Designing a minibinder against a Bacillales oxidoreductase

The target was an oxidoreductase from Bacillales, possibly a single domain of the full protein. Its site consisted mostly of loops, with some strand residues, and mixed acidic and aromatic side chains.

Target sequence: MKTINDLQTRLSSRFDESDPDQDGNKNTKFADFIIDGRSLYQMLKKHDMVPALGWGSEENQRQMIDYFLLKKQHEYMYSRYPILVCPWCGDEECGFISVRIEREDDFVIWKDFRKEPDNQCIHLGPYYFKWDKYEKAINDTFGTAGIQ

Starting binder, 68 residues: MSLIEEIAAELVESYPPKYREGFFKAQTNYIRRVAERKGIDPNDEAAVRALGERYFKSQGPLYIRYNQ

Predicted starting complex, target first:
């Protein structure tokens, strides 16, 4: 029996209390995913990655929104998408957390979280969101941490 | 054939023949997306080649994993 989950998206930031040198992006801001009142960034904080939405160039933000709204498949993972990414590169290059996203009628499902490229299972979810609220939450990420 | 396609065609030669056509398409679309995201001119040969080689190396194992 599945429970319908709540999704909100909210501006948040990465804190790195070690003093990163000039190469670090210790204060990256992003659109966090708040699932049933809990921050996904915080639940996965040990991986030191940030949600992939709400920051970066206009084109990047639109591409990521299209992925999460299932308007566009990922080029080689198809129905699997980067949900948390390296705060330095902002993409899949340095390692990322992926999730499978599927739509069934008026629900969308996030399932099978994995740490890439090691293919390590992450024991979260599955999460079930009502599509109309999900669509609004994802669209609301645009520009949350600025447009670069 | 675009510059991105020419480079993708070179890069996929290291895969077994049965994967080359599919990986060519995936590699081409991925390089195009990343170039757009990073603001790289798709006609700048040095920049596109460096991008393609870097992402081919980093993402190659994932191409195989998710196409099996």
């Amino acid at each position: 029996m599945k429970t319908i989950n709540d999704l909100q998206t909210r501006l948040s930031s990465r804190f790195d209390e070690s003093d990163p040198d000039q190469d670090g992006n210790k204060n990256t801001k992003f659109a966090d995913f708040i699932i049933d009142g809990r921050s996904l960034y915080q639940m996965l904080k040990k991986h030191d990655m940030v949600p992939a939405l709400g920051w970066g160039s206009e084109e990047n933000q639109r591409q990521m929104i299209d992925y999460f709204l299932l308007k566009k498949q990922h080029e080689y993972m198809y129905s699997r998408y980067p949900i948390l990414v390296c705060p330095w590169c902002g993409d899949e290059e340095c390692g990322f957390i992926s999730v499978r996203i599927e739509r069934e009628d008026d629900f969308v499902i996030w399932k099978d979280f994995r740490k890439e490229p090691d293919n390590q299972c992450i024991h979260l979810g599955p999460y079930y969101f009502k599509w109309d609220k999900y669509e609004k939450a994802i669209n609301d990420t645009f520009g949350t941490a600025g447009i670069q | 054939m675009s510059l991105i396609e020419e480079i993708a065609a070179e890069l996929v030669e290291s895969y077994p023949p049965k994967y080359r056509e599919g990986f060519f398409k995936a590699q081409t679309n991925y390089i195009r997306r990343v170039a757009e995201r990073k603001g790289i001119d798709p006609n700048d040969e040095a920049a596109v080649r460096a991008l393609g080689e870097r992402y081919f190396k980093s993402q190659g194992p994932l191409y195989i994993r998710y196409n099996q």

The binder's second helix faced target E75, Y76, D91 and E92, while its third ran from E93 past Y76 to E116 and P117. All structures and effects on binding were computed, not measured. Each round mutated the reference, meaning the best design so far, and was compared with it.

1. I31V/S58N gave a large predicted loss. Binder I31, in helix 2, had made no steady target contact, and S58, in helix 3, had only grazed target E93. The variant could not be placed reliably, and the old contacts did not explain why.

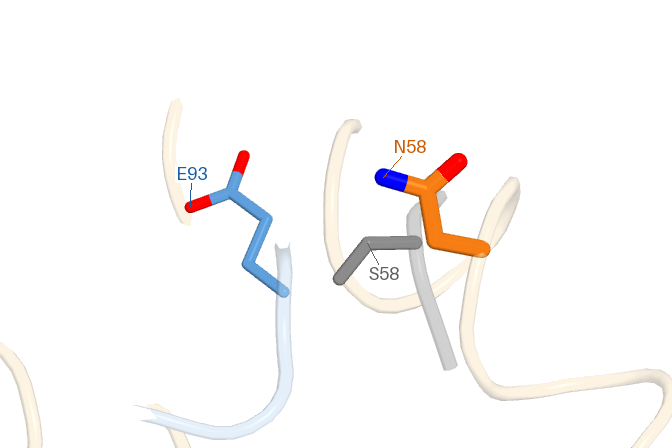
S58N near target E93, with the old side chain gray, the new one orange and target residues blue, as in all close-ups. Only one of the repeated predictions is pictured each time, with dashes for its possible hydrogen bonds; only those that persist from model to model count as bonds in the text.

2. K38R/S58N also ranked far lower. K38, in helix 2, had formed a salt bridge with target D91, a pairing that arginine could in principle preserve. No dependable pose emerged, and neither mutation could be blamed separately.

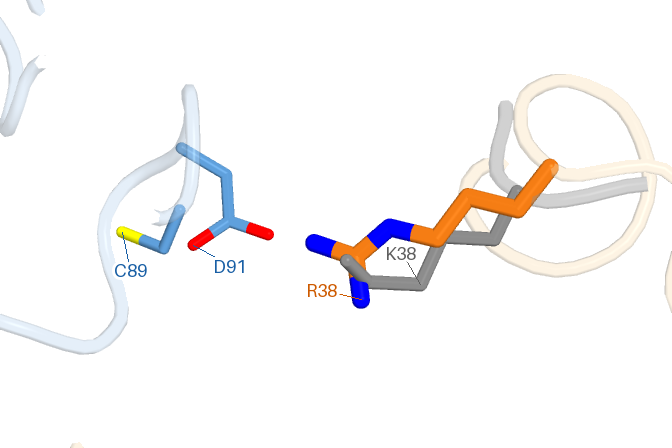
K38R overlaid on the reference pose, near target C89 and D91.

3. With R54W, computed binding went down sharply. R54, in helix 3, had lain against target E93 and formed a salt bridge with it. The variant had no settled pose, suggesting that a bulky, neutral ring was a poor substitute for that charge pair.

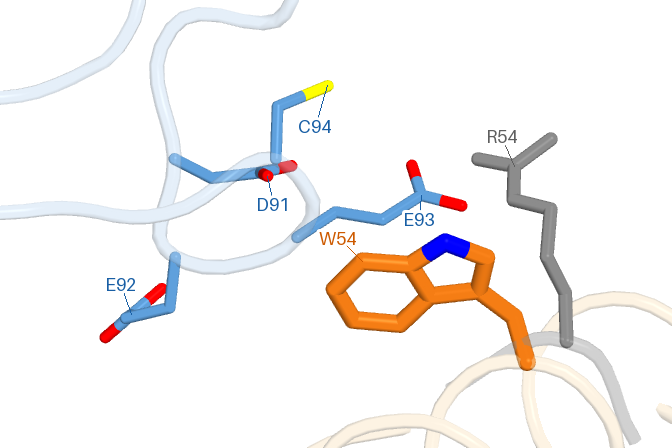
R54W overlaid on the reference pose, near target D91, E92, E93 and C94.

4. A26F/R37T/Y55R ranked lower. In helix 2, F26 packed against target E75 and Y76, which alanine had hardly reached, but T37 gave up arginine's salt bridge to D91 and only brushed S57. In helix 3, R55 replaced tyrosine's packing and hydrogen bonds at D91 and E93 with salt bridges. Binder Y30 also lost contacts, and the losses apparently outweighed the additions.

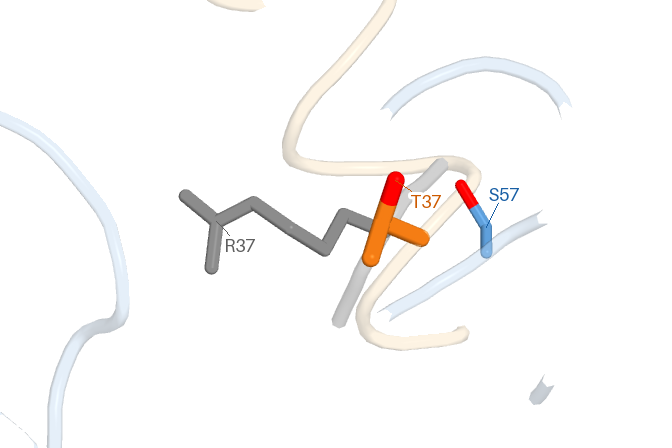
R37T near target S57, with the old binder overlaid on the new pose.

5. E36A produced a predicted loss. E36, in helix 2, had packed on target E59 and hydrogen-bonded to Q63, whereas alanine held no steady contact. Binder R33 also let go of target Y67, so the glutamate may have steadied this edge of the interface.

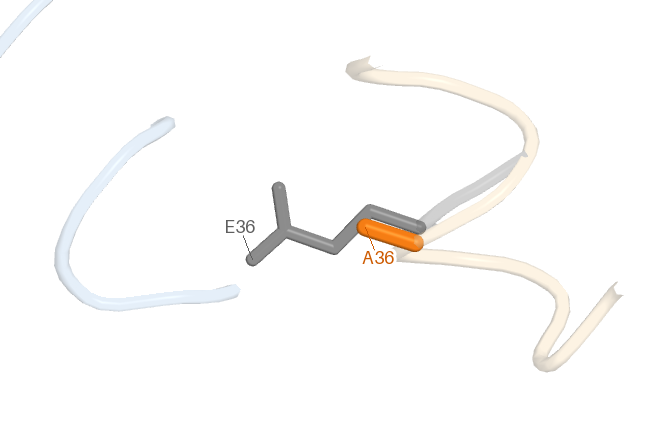
E36A, with the old binder overlaid on the new pose and no target residue close enough to draw.

6. E6R/K25R/Q59E ranked far lower, with no reliable pose. Of these binder positions, only Q59 in helix 3 had made steady contact, packing and hydrogen-bonding with target Y76 and E92. A negative charge beside E92 was a plausible, though unisolated, cause.

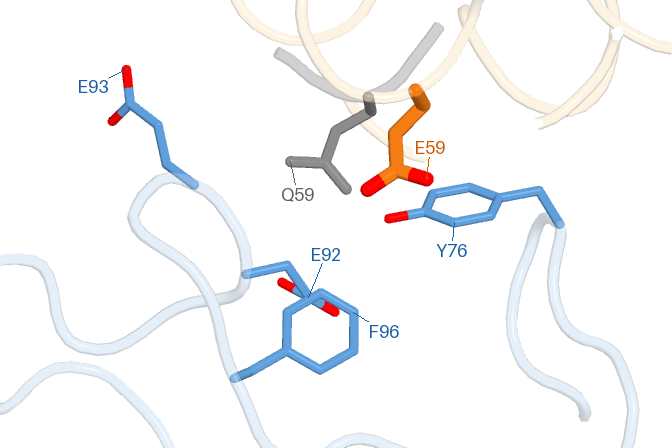
Q59E overlaid on the reference pose, near target Y76, E92, E93 and F96.

7. R54G/Q59Y brought a large predicted loss, again without a trustworthy pose. Glycine removed the side chain that had paired with target E93 and may have loosened helix 3. Tyrosine may also have crowded the space glutamine had occupied by Y76 and E92.

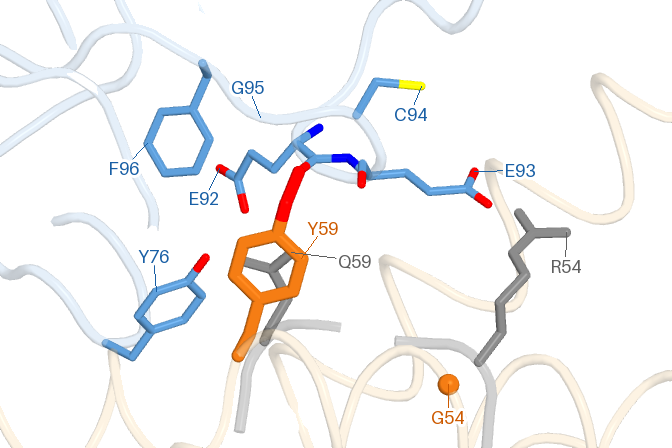
R54G and Q59Y near target Y76, E92, E93 and F96.

8. A26I/S58N/L62A gave a predicted gain and became the reference. I26 packed on target E75 and Y76. N58 reached further than serine, hydrogen-bonding to the E93 backbone and packing on E93, C94 and G95. A62 gave up most of leucine's contact with Y76, F96, E116 and P117. Since S58N had also appeared in two large losses, its value probably depended on the accompanying mutations.

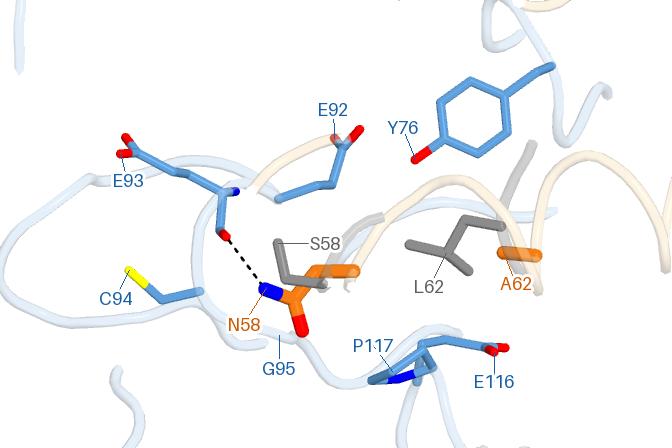
S58N and L62A near target Y76, E93, C94, G95 and E116, with the old binder overlaid on the new pose.

9. P61K sent computed binding down steeply. Lysine packed on target P117 as proline had, but binder Y30 lost its packing on Y76 and E92, and Y55 its hydrogen bond to D91. Proline's rigid ring may have shaped helix 3 in a way that positioned these distant contacts.

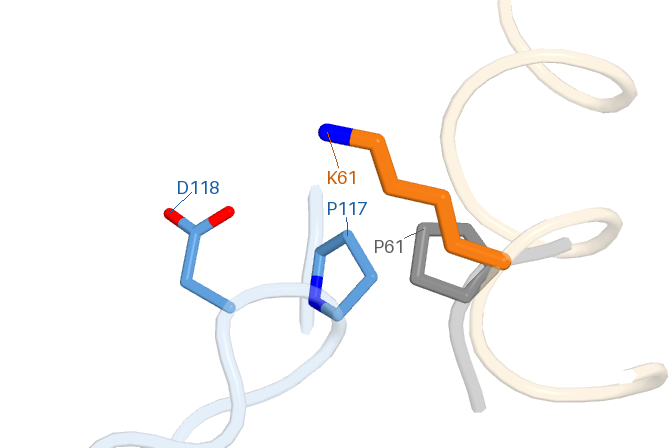
P61K near target P117 and D118.

10. K38R ranked higher and was carried forward. Lysine was by now paired with target E93, and arginine kept that salt bridge, while binder Q59 lost a hydrogen bond to Y76. Arginine's broader charged group may have suited the carboxylate better, although the contacts showed no clear cause. The loss in round 2 thus did not reflect a general intolerance of R38.

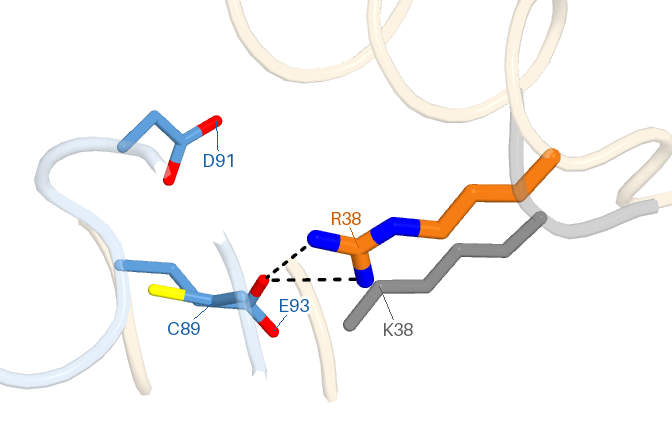
K38R near target C89, D91 and E93.

11. For I26L/Y30K, computed binding went down. Leucine retained the packing on target E75 and Y76. K30, in helix 2, gained a salt bridge to D91 but surrendered tyrosine's hydrogen bonds to H74, E75 and E92, along with its packing. A charge pair seemed insufficient to replace that broad aromatic contact.

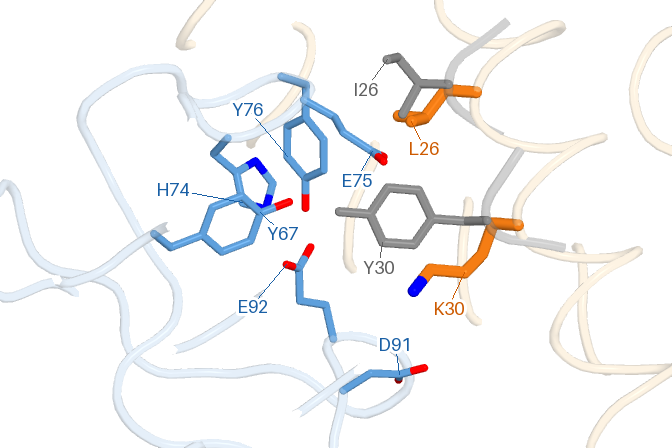
I26L and Y30K near target H74, E75, Y76, D91 and E92.

12. I26V/N58A/R65Q ranked lower. V26 kept target Y76 but lost E75, and A58 kept only packing on E93. In helix 3, R65 had formed a salt bridge with E116 and hydrogen bonds to N119 and the P117 backbone, whereas glutamine merely skimmed N119. Any of these shortened side chains could have contributed.

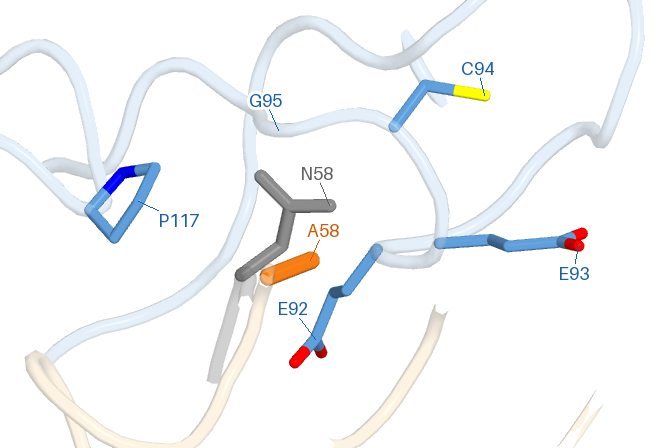
N58A near target E92, E93, C94, G95 and P117.

13. N58V/Q59E led to a large predicted loss and no credible pose. Valine lacked the amide with which N58 had bonded to the target's E93 backbone. Glutamate, as in round 6, would have put a like charge beside E92.

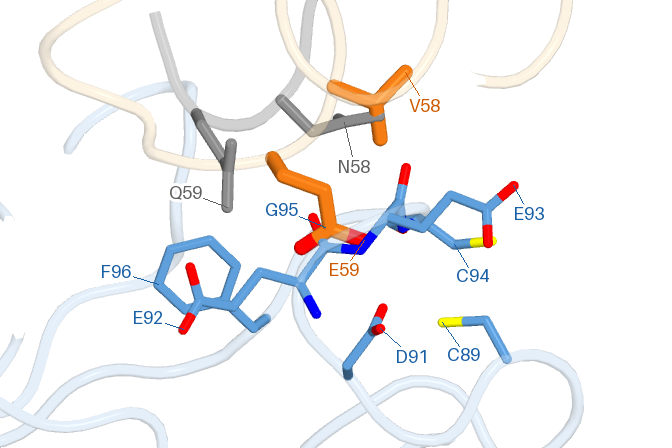
N58V and Q59E overlaid on the reference pose, near target D91, E92, E93, C94 and G95.

14. I26A ranked far lower. Alanine scarcely reached target E75 and Y76, where isoleucine had packed, and binder Y30 and R33 lost their respective contacts with Y76 and E75. This single reversion showed that I26 mattered to the prediction, probably by bracing helix 2 against that loop.

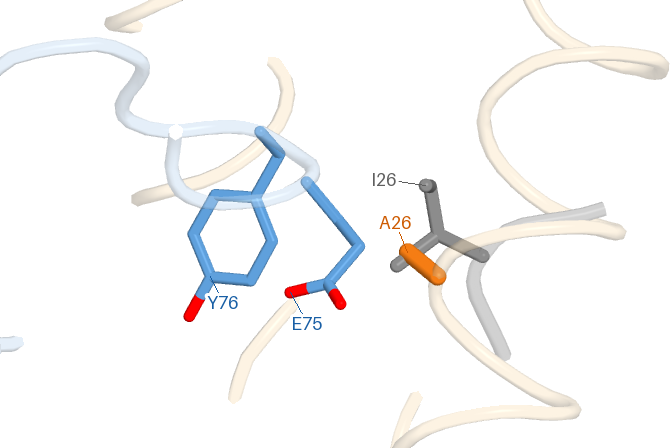
I26A near target E75 and Y76.

15. With I26R/Q59V/A62Y, computed binding fell heavily and the pose was unresolved. Arginine replaced a hydrophobic contact with target E75 and Y76, valine removed glutamine's hydrogen bond to E92, and tyrosine added bulk near Y76 and E116. Their effects could not be separated.

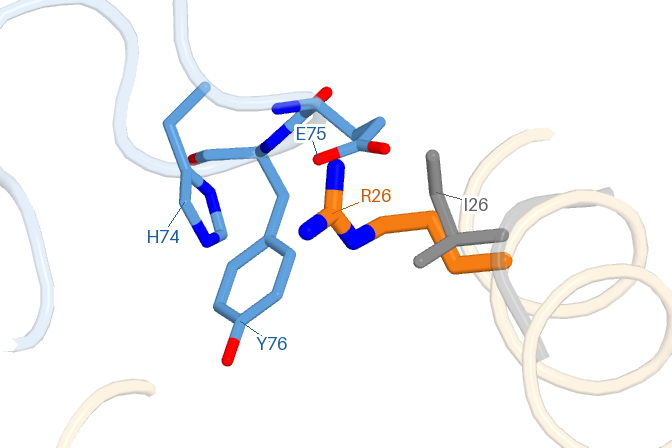
I26R overlaid on the reference pose, near target H74, E75 and Y76.

16. R37W/Y66K was a large predicted loss, with no dependable placement. R37 had formed a salt bridge with target D91. Y66, in helix 3, had packed on M77, R80 and E116 and hydrogen-bonded to the last two. Tryptophan could not supply the charge, and lysine may have been repelled by R80.

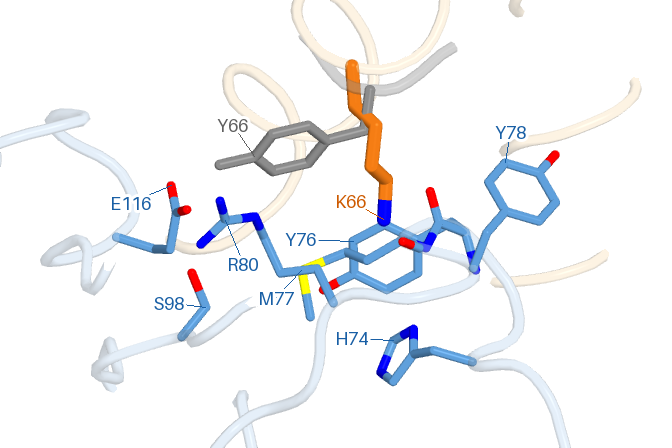
Y66K overlaid on the reference pose, near target M77, R80 and E116.

17. V34K/Q59V raised computed binding and became the reference. Where valine in helix 2 had hardly met target D91, K34 packed against it and formed a salt bridge. V59 kept the packing on Y76 and E92 without glutamine's hydrogen bond, and binder Y30 shifted from those residues to D91 and E93. The added charge pair was a likely contributor, although neither mutation was tested alone.

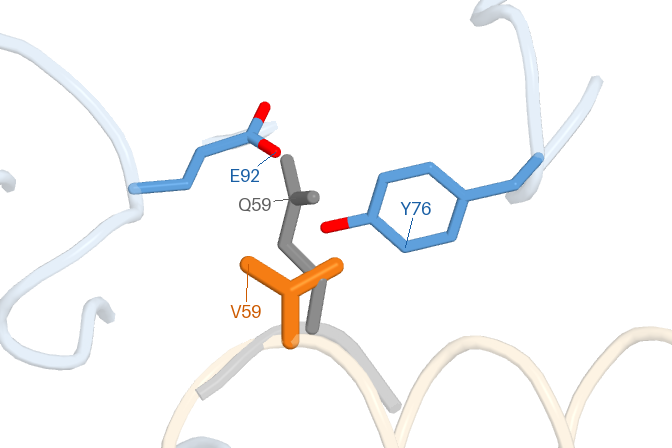
Q59V near target Y76 and E92.

18. L51Q/N58R/Y63F, all in helix 3, ranked far lower. Position 51 remained marginal to target E93, and F63 packed on Y76 as tyrosine had. R58 still touched E93 but lost the backbone hydrogen bond and the packing on C94 and G95, while binder R38 lost its salt bridge. A close fit at 58 seemed to matter more than positive charge.

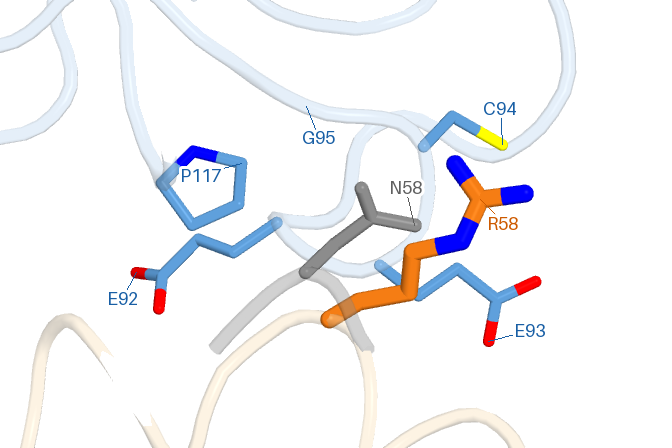
N58R near target E92, E93, C94, G95 and P117.

19. N67E caused a large predicted loss. In the binder's terminal loop, glutamate kept a hydrogen bond to target Y78 but lost the packing there and the bond to the Y76 backbone. Unlike asparagine, its side chain could not donate a hydrogen bond, which may explain the result.

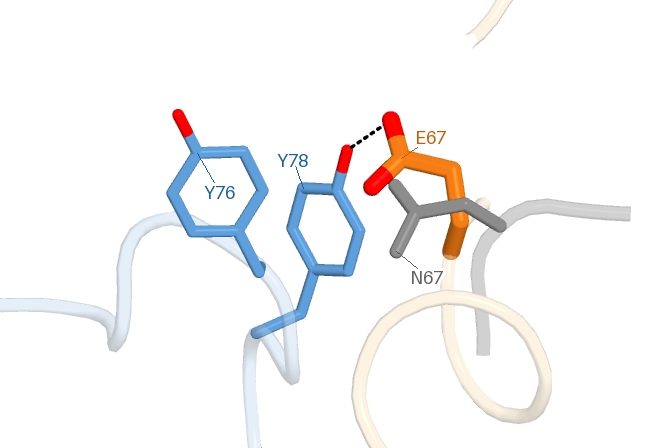
N67E near target Y76 and Y78.

The best design came from round 17 and carried A26I/V34K/K38R/S58N/Q59V/L62A. It ranked far higher than the start, with a confidently predicted interface.

Final sequence: MSLIEEIAAELVESYPPKYREGFFKIQTNYIRRKAERRGIDPNDEAAVRALGERYFKNVGPAYIRYNQ

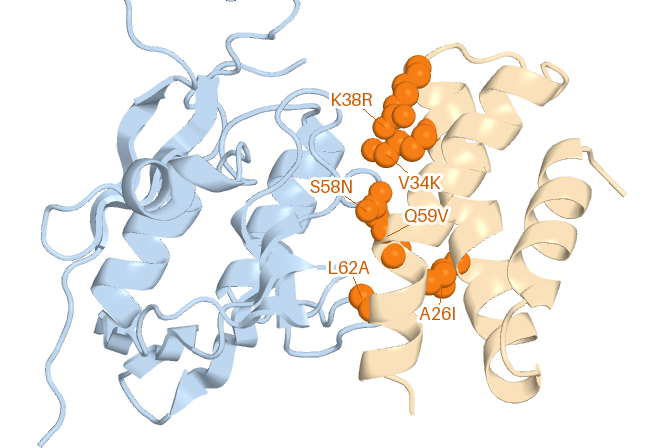
The final complex, with the target pale blue, the binder pale orange and side chains that differ from the start as orange spheres.

The predictions favored positive side chains around the target's acidic loop, with binder K34 paired to D91 and R38 and R54 to E93. Alongside them, they favored an aromatic Y30 and a compact amide, N58, against the backbone of that loop. Target Y76 was met by hydrophobic packing from binder I26, V59 and Y63. At the far end, binder P61 rested on P117, R65 paired with E116, Y66 covered M77 and R80, and N67 bonded to Y76 and Y78.

Single mutations argued most directly against alanine at 26 or 36, tryptophan at 54, lysine at 61 and glutamate at 67. Combined mutations also cautioned against an acid at 59 and against replacing Y30, N58, R65 or Y66. Overall, the predictions favored added positive charge where it reached a target carboxylate without sacrificing close packing or backbone hydrogen bonds.